The target was a DUF7674 family protein from Achromobacter: MMEVLRGFVNKFRQCEFIRCGLEDEVEYWGEDIPVMLLFARIGREIVENFDKTPLETRRWIFSLIEEGMSDPDLNLQNHVATGLLEALDGSMKRDGYAMGDEISCQLGKQSQEYLVEWQKWSN

The starting binder was a nanobody (VHH): EVQLVESGGGLVQPGRSLTLSCAASGFTFSPDLMGWYRQAPGKQRELVAAIYGGYTEYADSVKGRFTISRDNAKNSIYLQMNSLRPEDTALYYCAAHFFSTGLRYWGQGTQVTVSS

Predicted complex (target, then binder):
């Protein structure tokens, strides 16, 4: 279980701003960091860097998120959903953030469906 | 003002039990993750246990002996520590984290000493 979760997180390290954010989390909390904090950091980094991210990198990032949401391993799905996607949603809905609609349009079907249901809960 | 206040530490004999408590106050929303870390003299701070959503995580050295729990109504977490060993001696910190903002909070710590 834990190796699957960390393996999925590690796929994002090809993206520099995500890799740096993950390294910051590990530096702050230690190598035994609860894995959910890594998922949440990915969500925040995507929002913080979205306007500077080339289109091909955006497509790759959102495709990878959708792979996680479509994975038969329910523990992975839950970490992508409650960690990554909820952090992403909360981060992009902050006051003064302009790119929320663009991010929402790039989410895959499973990710969009999750956030629609989650937003009903959080409102 | 956000505060995390630990209590329940003390001096105990090996093999005995203690319960640590951490009361959270000043939060508009409950933290997404709460947990316990510990730091022994001359060592780095290490994870003991964390609780978030439907999940718990434990350090290997405490699995089967320690149990983290959360009471959302009291905005508190607990650490039940059974079968205590001298190597569990440390300053135990409560921690809280919010996923969407990245905000992090630490308590002041409560000392646990396991000695004959």
């Amino acid at each position: 279980m834990m190796e699957v979760l960390r393996g999925f997180v590690n796929k994002f390290r090809q993206c520099e701003f995500i890799r740096c954010g993950l390294e910051d989390e590990v530096e702050y909390w230690g190598e035994d960091i609860p894995v959910m904090l890594l998922f949440a950091r990915i969500g925040r980094e995507i929002v913080e860097n979205f306007d500077k991210t080339p289109l091909e990198t955006r497509r790759w990032i959102f495709s990878l998120i959708e792979e996680g949401m479509s994975d038969p391993d329910l523990n992975l799905q839950n970490h992508v959903a409650t960690g990554l996607l909820e952090a992403l949603d909360g981060s992009m809905k902050r006051d003064g953030y302009a790119m929320g609609d663009e991010i929402s349009c790039q989410l895959g079907k499973q990710s969009q469906e999750y956030l629609v249901e989650w937003q009903k809960w959080s409102n | 003002e956000v505060q995390l206040v630990e209590s329940g530490g003390g001096l105990v004999q090996p093999g005995r039990s203690l319960t640590l408590s951490c009361a959270a106050s000043g939060f508009t929303f409950s933290p997404d993750l709460m947990g316990w870390y510990r730091q022994a003299p001359g060592k780095q701070r290490e994870l003991v246990a964390a609780i978030y959503g439907g999940y718990t995580e434990y350090a290997d050295s405490v699995k089967g002996r320690f149990t983290i729990s959360r009471d959302n109504a009291k905005n508190s977490i607990y650490l039940q520590m059974n079968s205590l060993r001298p190597e569990d001696t440390a300053l135990y910190y409560c921690a809280a984290h919010f996923f969407s903002t990245g905000l992090r909070y630490w308590g002041q710590g409560t000392q646990v000493t396991v000695s004959s």

The site comprised several target helices and a loop, D32 to P34. Binder CDR3 lay across target Y28, W29, M36 and L37, while CDR2 reached from target P34 to N75, N78 and H79. CDR1 and framework residues added contacts around target W29 and P34. Numbering is sequential along each chain and follows no antibody scheme.

All structures and binding effects were computed and would need experimental confirmation. Each variant was made from, and compared with, the current lead, initially the starting nanobody.

## Variant 1: Y52W

The Y52W variant was predicted to associate with the target less readily than the current lead. In CDR2, tyrosine had rested against target M36. Tryptophan kept that contact and reached target H79, but binder Y55 lost its own packing there. The larger ring may have competed with its neighbour for the same surface.

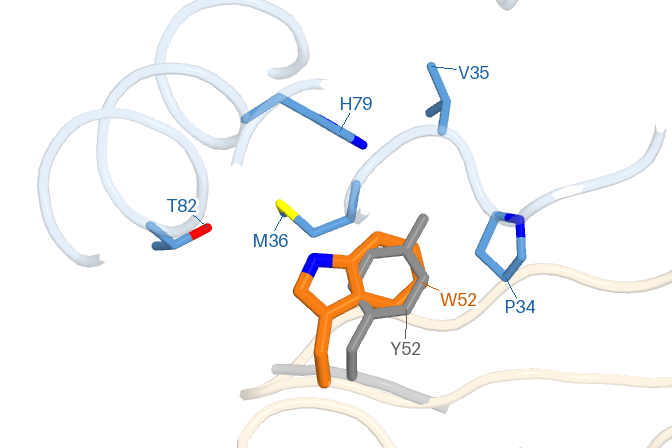
Y52W, with the old side chain in gray, the new one in orange, and target P34, V35, M36, H79 and T82 in blue. Dashes in these pictures mark polar contacts in a single prediction; some don't hold up in repeat predictions, and the text doesn't count them.

## Variant 2: E57Y/R104I

The E57Y/R104I variant was expected to bind less avidly than the current lead. In CDR2, Y57 gained contacts with target M36 and H79 but gave up the glutamate's hydrogen bond to the backbone of target V35. In CDR3, I104 still touched target W29, without the arginine's salt bridge to E25 or packing against Y28. Either substitution could have been responsible.

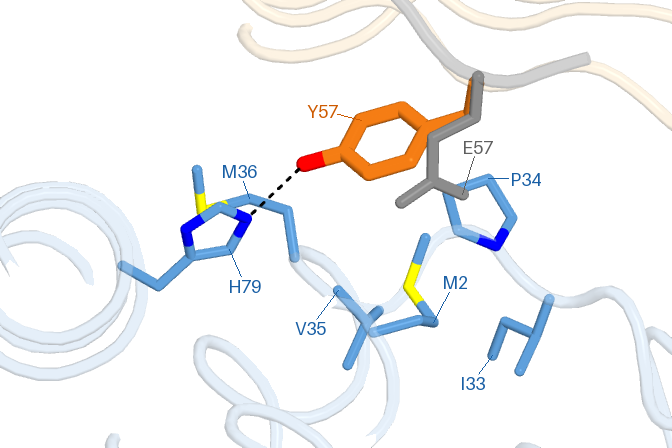
E57Y beside target P34, V35, M36 and H79.

## Variant 3: Y52F/F99L

With Y52F/F99L, predicted recognition of the target was poorer. F52 retained target M36 and added T82. In CDR3, F99 had spanned target M36, L37, A40 and G83, whereas leucine kept only A40 and the backbone hydrogen bond to R44. Binder Y55 also lost its hold on target N78. An underfilled hydrophobic patch was a plausible cause, although the two substitutions were not separated.

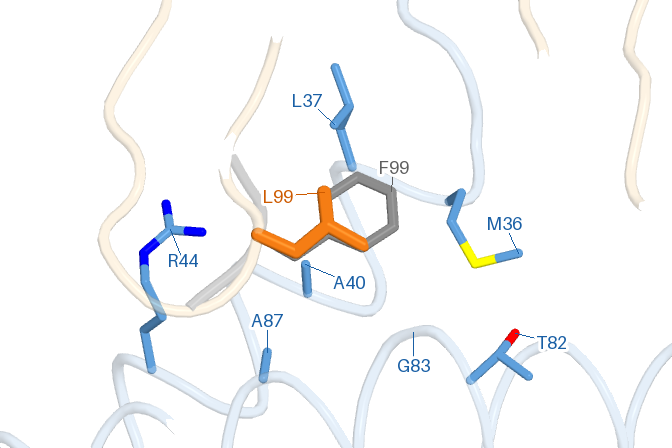
F99L among target M36, L37, A40, R44 and G83.

## Variant 4: F98Y

The computed effect of F98Y on binding was essentially flat, and the current lead was retained. Either ring at this CDR3 position only grazed target R44, so the added hydroxyl apparently found no useful partner.

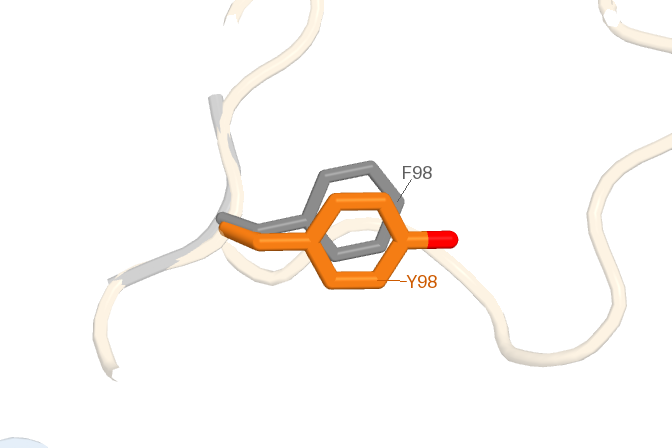
F98Y, with no target residue near enough to be drawn.

## Variant 5: Y52I/E57V

After Y52I/E57V, predicted affinity was far lower. Y52 had lain against target M36, while E57 had touched target P34 and hydrogen-bonded to the V35 backbone. The variant could not be placed reliably on the target, leaving its contacts unknown. Removing an aromatic face and a hydrogen-bond acceptor together may have deprived CDR2 of its footing.

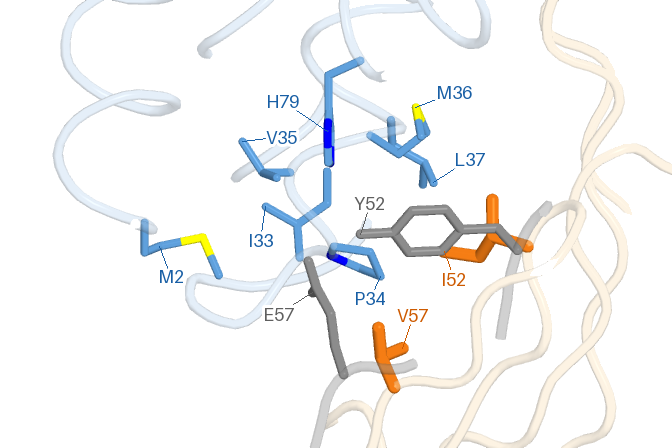
Y52I/E57V with target P34, V35, M36 and H79.

## Variant 6: F29S

The F29S variant was predicted to associate more readily, and it became the current lead. Neither residue at this CDR1 position made a persistent target contact. Binder S100 gained packing against target A87, but that had also happened with F98Y, to no benefit. The contacts therefore did not explain the gain.

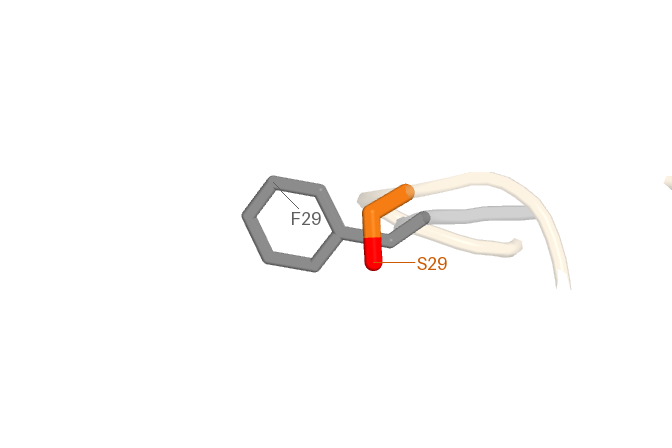
Binder substitution F29S, with no target residue close enough to show.

## Variant 7: S100A

The S100A variant was expected to bind about as avidly as the current lead and was not adopted. In CDR3, serine had touched target A87 and G90, while alanine touched only G90. The hydroxyl and the extra contact seemed to contribute little.

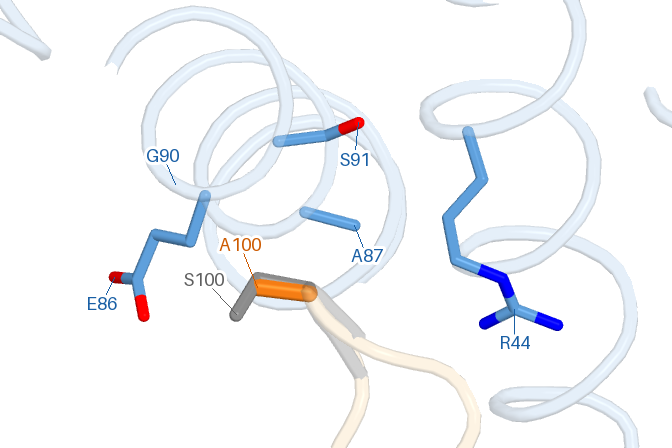
S100A near target E86, A87, G90 and S91.

## Variant 8: E57F

With E57F, modelled recognition was far poorer. Glutamate had packed against target M2 and P34 and hydrogen-bonded to the V35 backbone; with phenylalanine, no dependable binding arrangement emerged. A phenyl ring cannot replace a carboxylate as the partner of a backbone amide, and its bulk may also have been hard to accommodate.

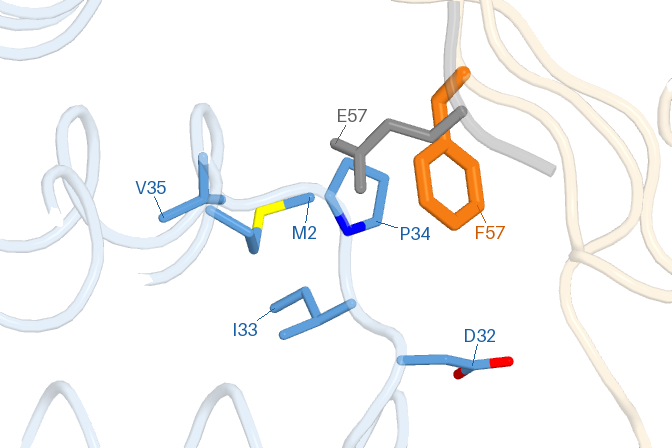
E57F beside target M2, I33, P34 and V35.

## Variant 9: G53S/S100A

The computed effect of G53S/S100A on binding was positive, and both substitutions were carried forward. In CDR2, G53 had made no lasting contact, and serine just brushed target T82. A100 kept target G90 but lost A87, which binder F99 now reached. Since S100A alone had been neutral, G53S was the likelier contributor, perhaps by restricting a flexible loop.

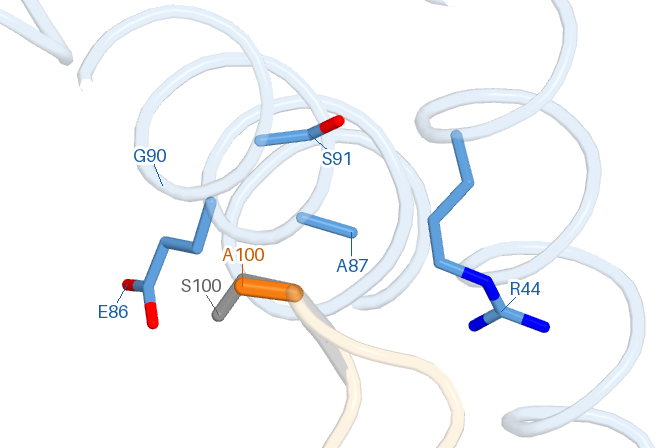
The S100A substitution with target R44, A87, G90 and S91.

## Variant 10: T101P/R104G

After T101P/R104G, predicted affinity fell sharply. Binder position 101 remained in only marginal contact with target R44. Glycine at 104 lost the salt bridge to target E25 and nearly all packing against Y28 and W29, and binder Y37 also lost contact with target W29. Uncovering these rings may have been costly, though proline and glycine could also have disturbed the shape of CDR3.

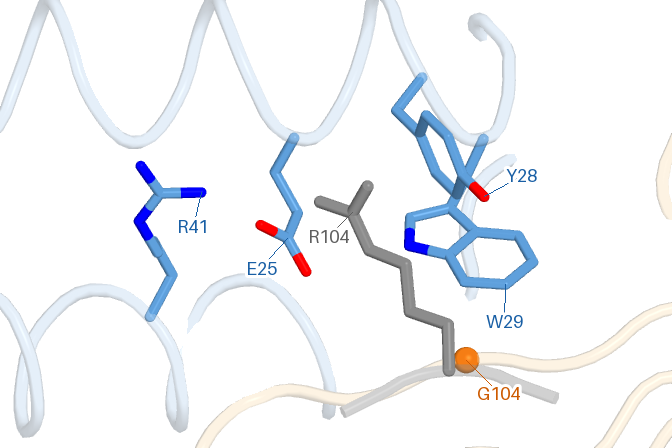
R104G opposite target E25, Y28, W29 and R41.

## Variant 11: R104Y

The R104Y variant was predicted to associate more readily and became the current lead. Tyrosine preserved the packing against target Y28 and W29 while shedding both the salt bridge to target E25 and a positive charge close to target R41. The salt bridge was thus dispensable. A neutral ring probably suited the aromatic patch while relieving repulsion.

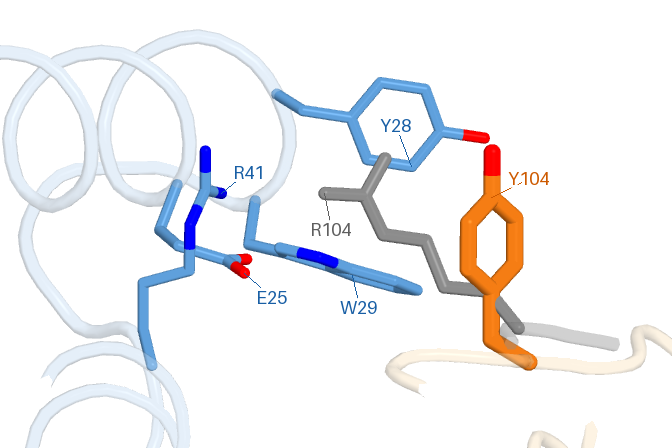
R104Y opposite target E25, Y28, W29 and R41.

## Variant 12: Y55I

The Y55I variant was expected to bind less avidly than the current lead. This CDR2 tyrosine had packed against target M1, N75, N78 and H79, hydrogen-bonding to both asparagines. Isoleucine merely skimmed N78 and H79. Hydrophobicity alone seemed insufficient on this largely polar surface, where tyrosine offered both reach and a hydroxyl.

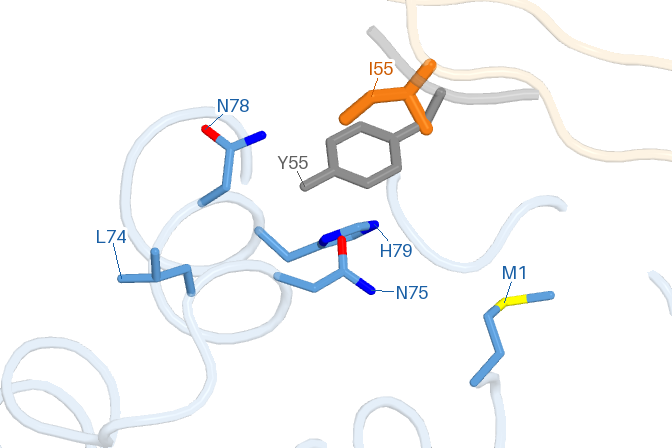
Y55I among target M1, N75, N78 and H79.

## Variant 13: A50F

With A50F, predicted recognition was much poorer. Both side chains at this CDR2 position met target P34, so the ring found no new partner. Binder L47, Y52 and Y55 lost packing against target D32, H79 and N75, respectively, although binder Y104 gained hydrogen bonds to target E25 and W29. The pattern suggested that the ring acted as a wedge where a methyl group had fitted closely.

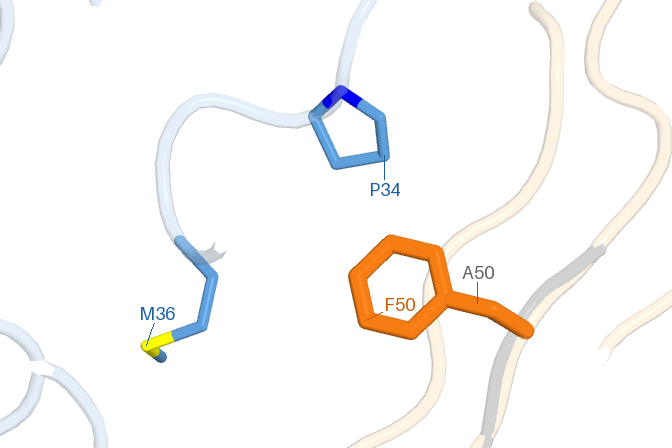
A50F near target P34 and M36, with the previous binder superimposed on the new pose.

## Variant 14: A100S

The computed effect of the reversion A100S was about neutral for binding, so alanine stayed. Serine regained target A87 alongside G90. With S53 now present, this result strengthened the inference that G53S had supplied the gain in variant 9.

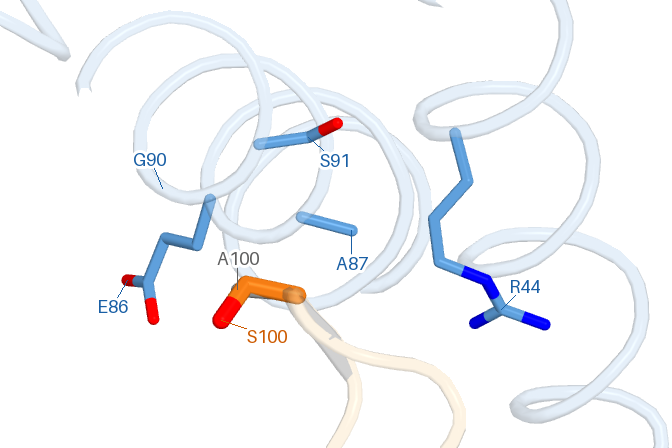
A100S near target E86, A87, G90 and S91.

## Variant 15: G102D

After G102D, modelled affinity was far lower. The CDR3 glycine had scarcely reached target R44. Aspartate packed against it and formed a salt bridge, but also approached the negative charge of target E25, while binder F99 lost target A87. Repulsion, the cost of desolvating a carboxylate, or loss of a glycine-dependent backbone shape could have outweighed the new ion pair.

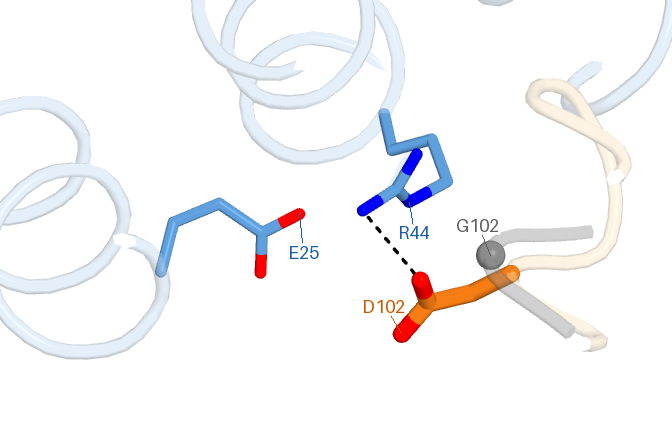
G102D with target E25 and R44.

## Variant 16: Y55K/E57D

The Y55K/E57D variant was predicted to associate far less readily than the current lead. Of the tyrosine's contacts, lysine kept only a hydrogen bond to target N75. Aspartate, one methylene shorter than glutamate, hardly reached target P34 and V35 and lost the backbone hydrogen bond. Conserving charge did not conserve that interaction, although the penalty could not be apportioned between the substitutions.

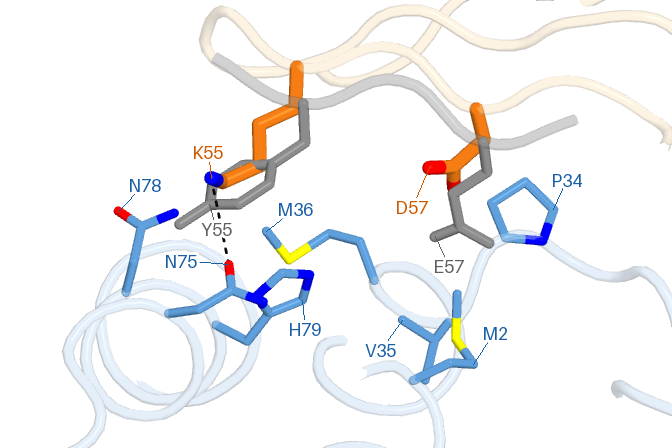
Y55K/E57D with target P34, V35, N75, N78 and H79.

## Variant 17: F98Y

Made again in the newer background, F98Y was expected to leave binding much as it was, and it was not kept. Both rings again lay at the fringe of target R44, and no other contact changed.

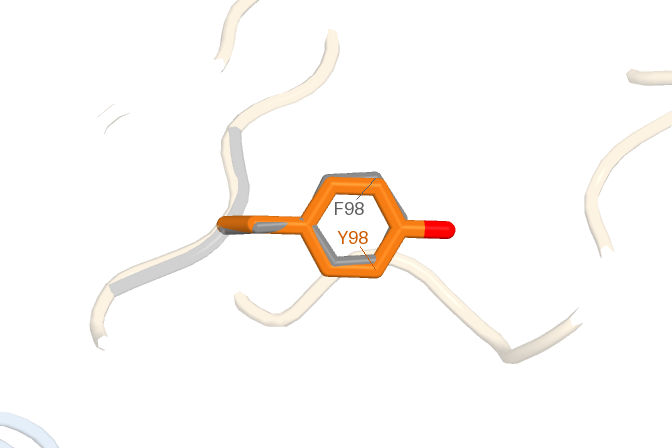
F98Y, with no target residue within drawing distance.

## Variant 18: F99H

With F99H, predicted recognition was far poorer. Histidine kept target M36 and A40 and the backbone hydrogen bond to R44, but lost L37, G83 and A87. Binder H97 also lost target W29, and binder D32 came near the like-charged target E86. A smaller, more polar ring probably covered this hydrophobic patch inadequately, echoing the reduced contacts of leucine.

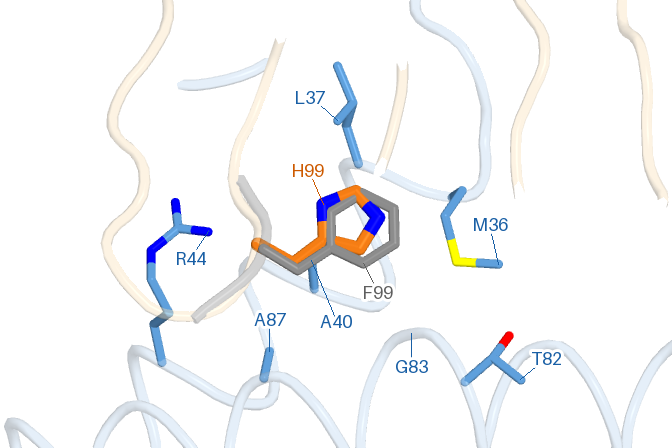
F99H among target M36, L37, A40, G83 and A87.

## The resulting design

The best design carried F29S/G53S/S100A/R104Y. Its interface was modelled with confidence, and it was predicted to bind far better than the starting nanobody.

Its sequence was: EVQLVESGGGLVQPGRSLTLSCAASGFTSSPDLMGWYRQAPGKQRELVAAIYSGYTEYADSVKGRFTISRDNAKNSIYLQMNSLRPEDTALYYCAAHFFATGLYYWGQGTQVTVSS

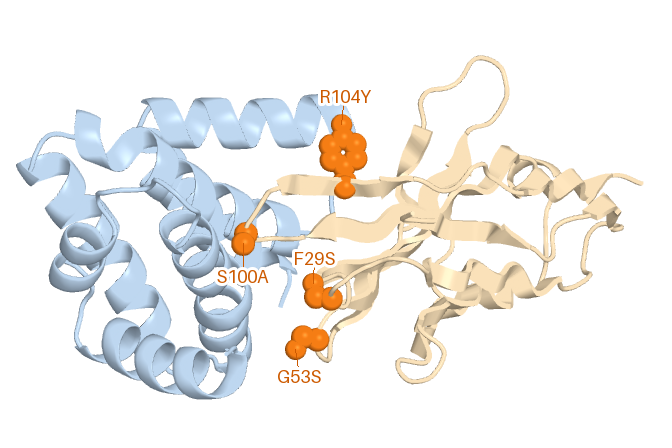
The whole final complex, with the target in pale blue, the binder in pale orange, and the side chains of F29S/G53S/S100A/R104Y as orange spheres.

The predictions favored aromatic binder side chains on three target surfaces. F99 covered the hydrophobic patch around target M36, L37 and A40. Y55 combined packing with hydrogen bonds to target N75 and N78. An uncharged Y104 lay against target Y28 and W29, a patch shared with binder Y37, H97 and W106.

Around target P34 to M36, they favored a small alanine at binder position 50, tyrosine at 52, and a glutamate at 57 long enough to reach the target V35 backbone. Serine was preferred at binder positions 29 and 53, for reasons the contacts left unclear. Position 98 accepted phenylalanine or tyrosine, and position 100 serine or alanine.

The predictions argued against larger rings at binder positions 50 and 52, hydrophobic replacements at 57, loss of the tyrosine at 55 or the phenylalanine at 99, aspartate at 102, and the T101P/R104G pair. On this target, close fit and well-placed hydrogen bonds appeared to be better guides than salt bridges formed beside a like charge.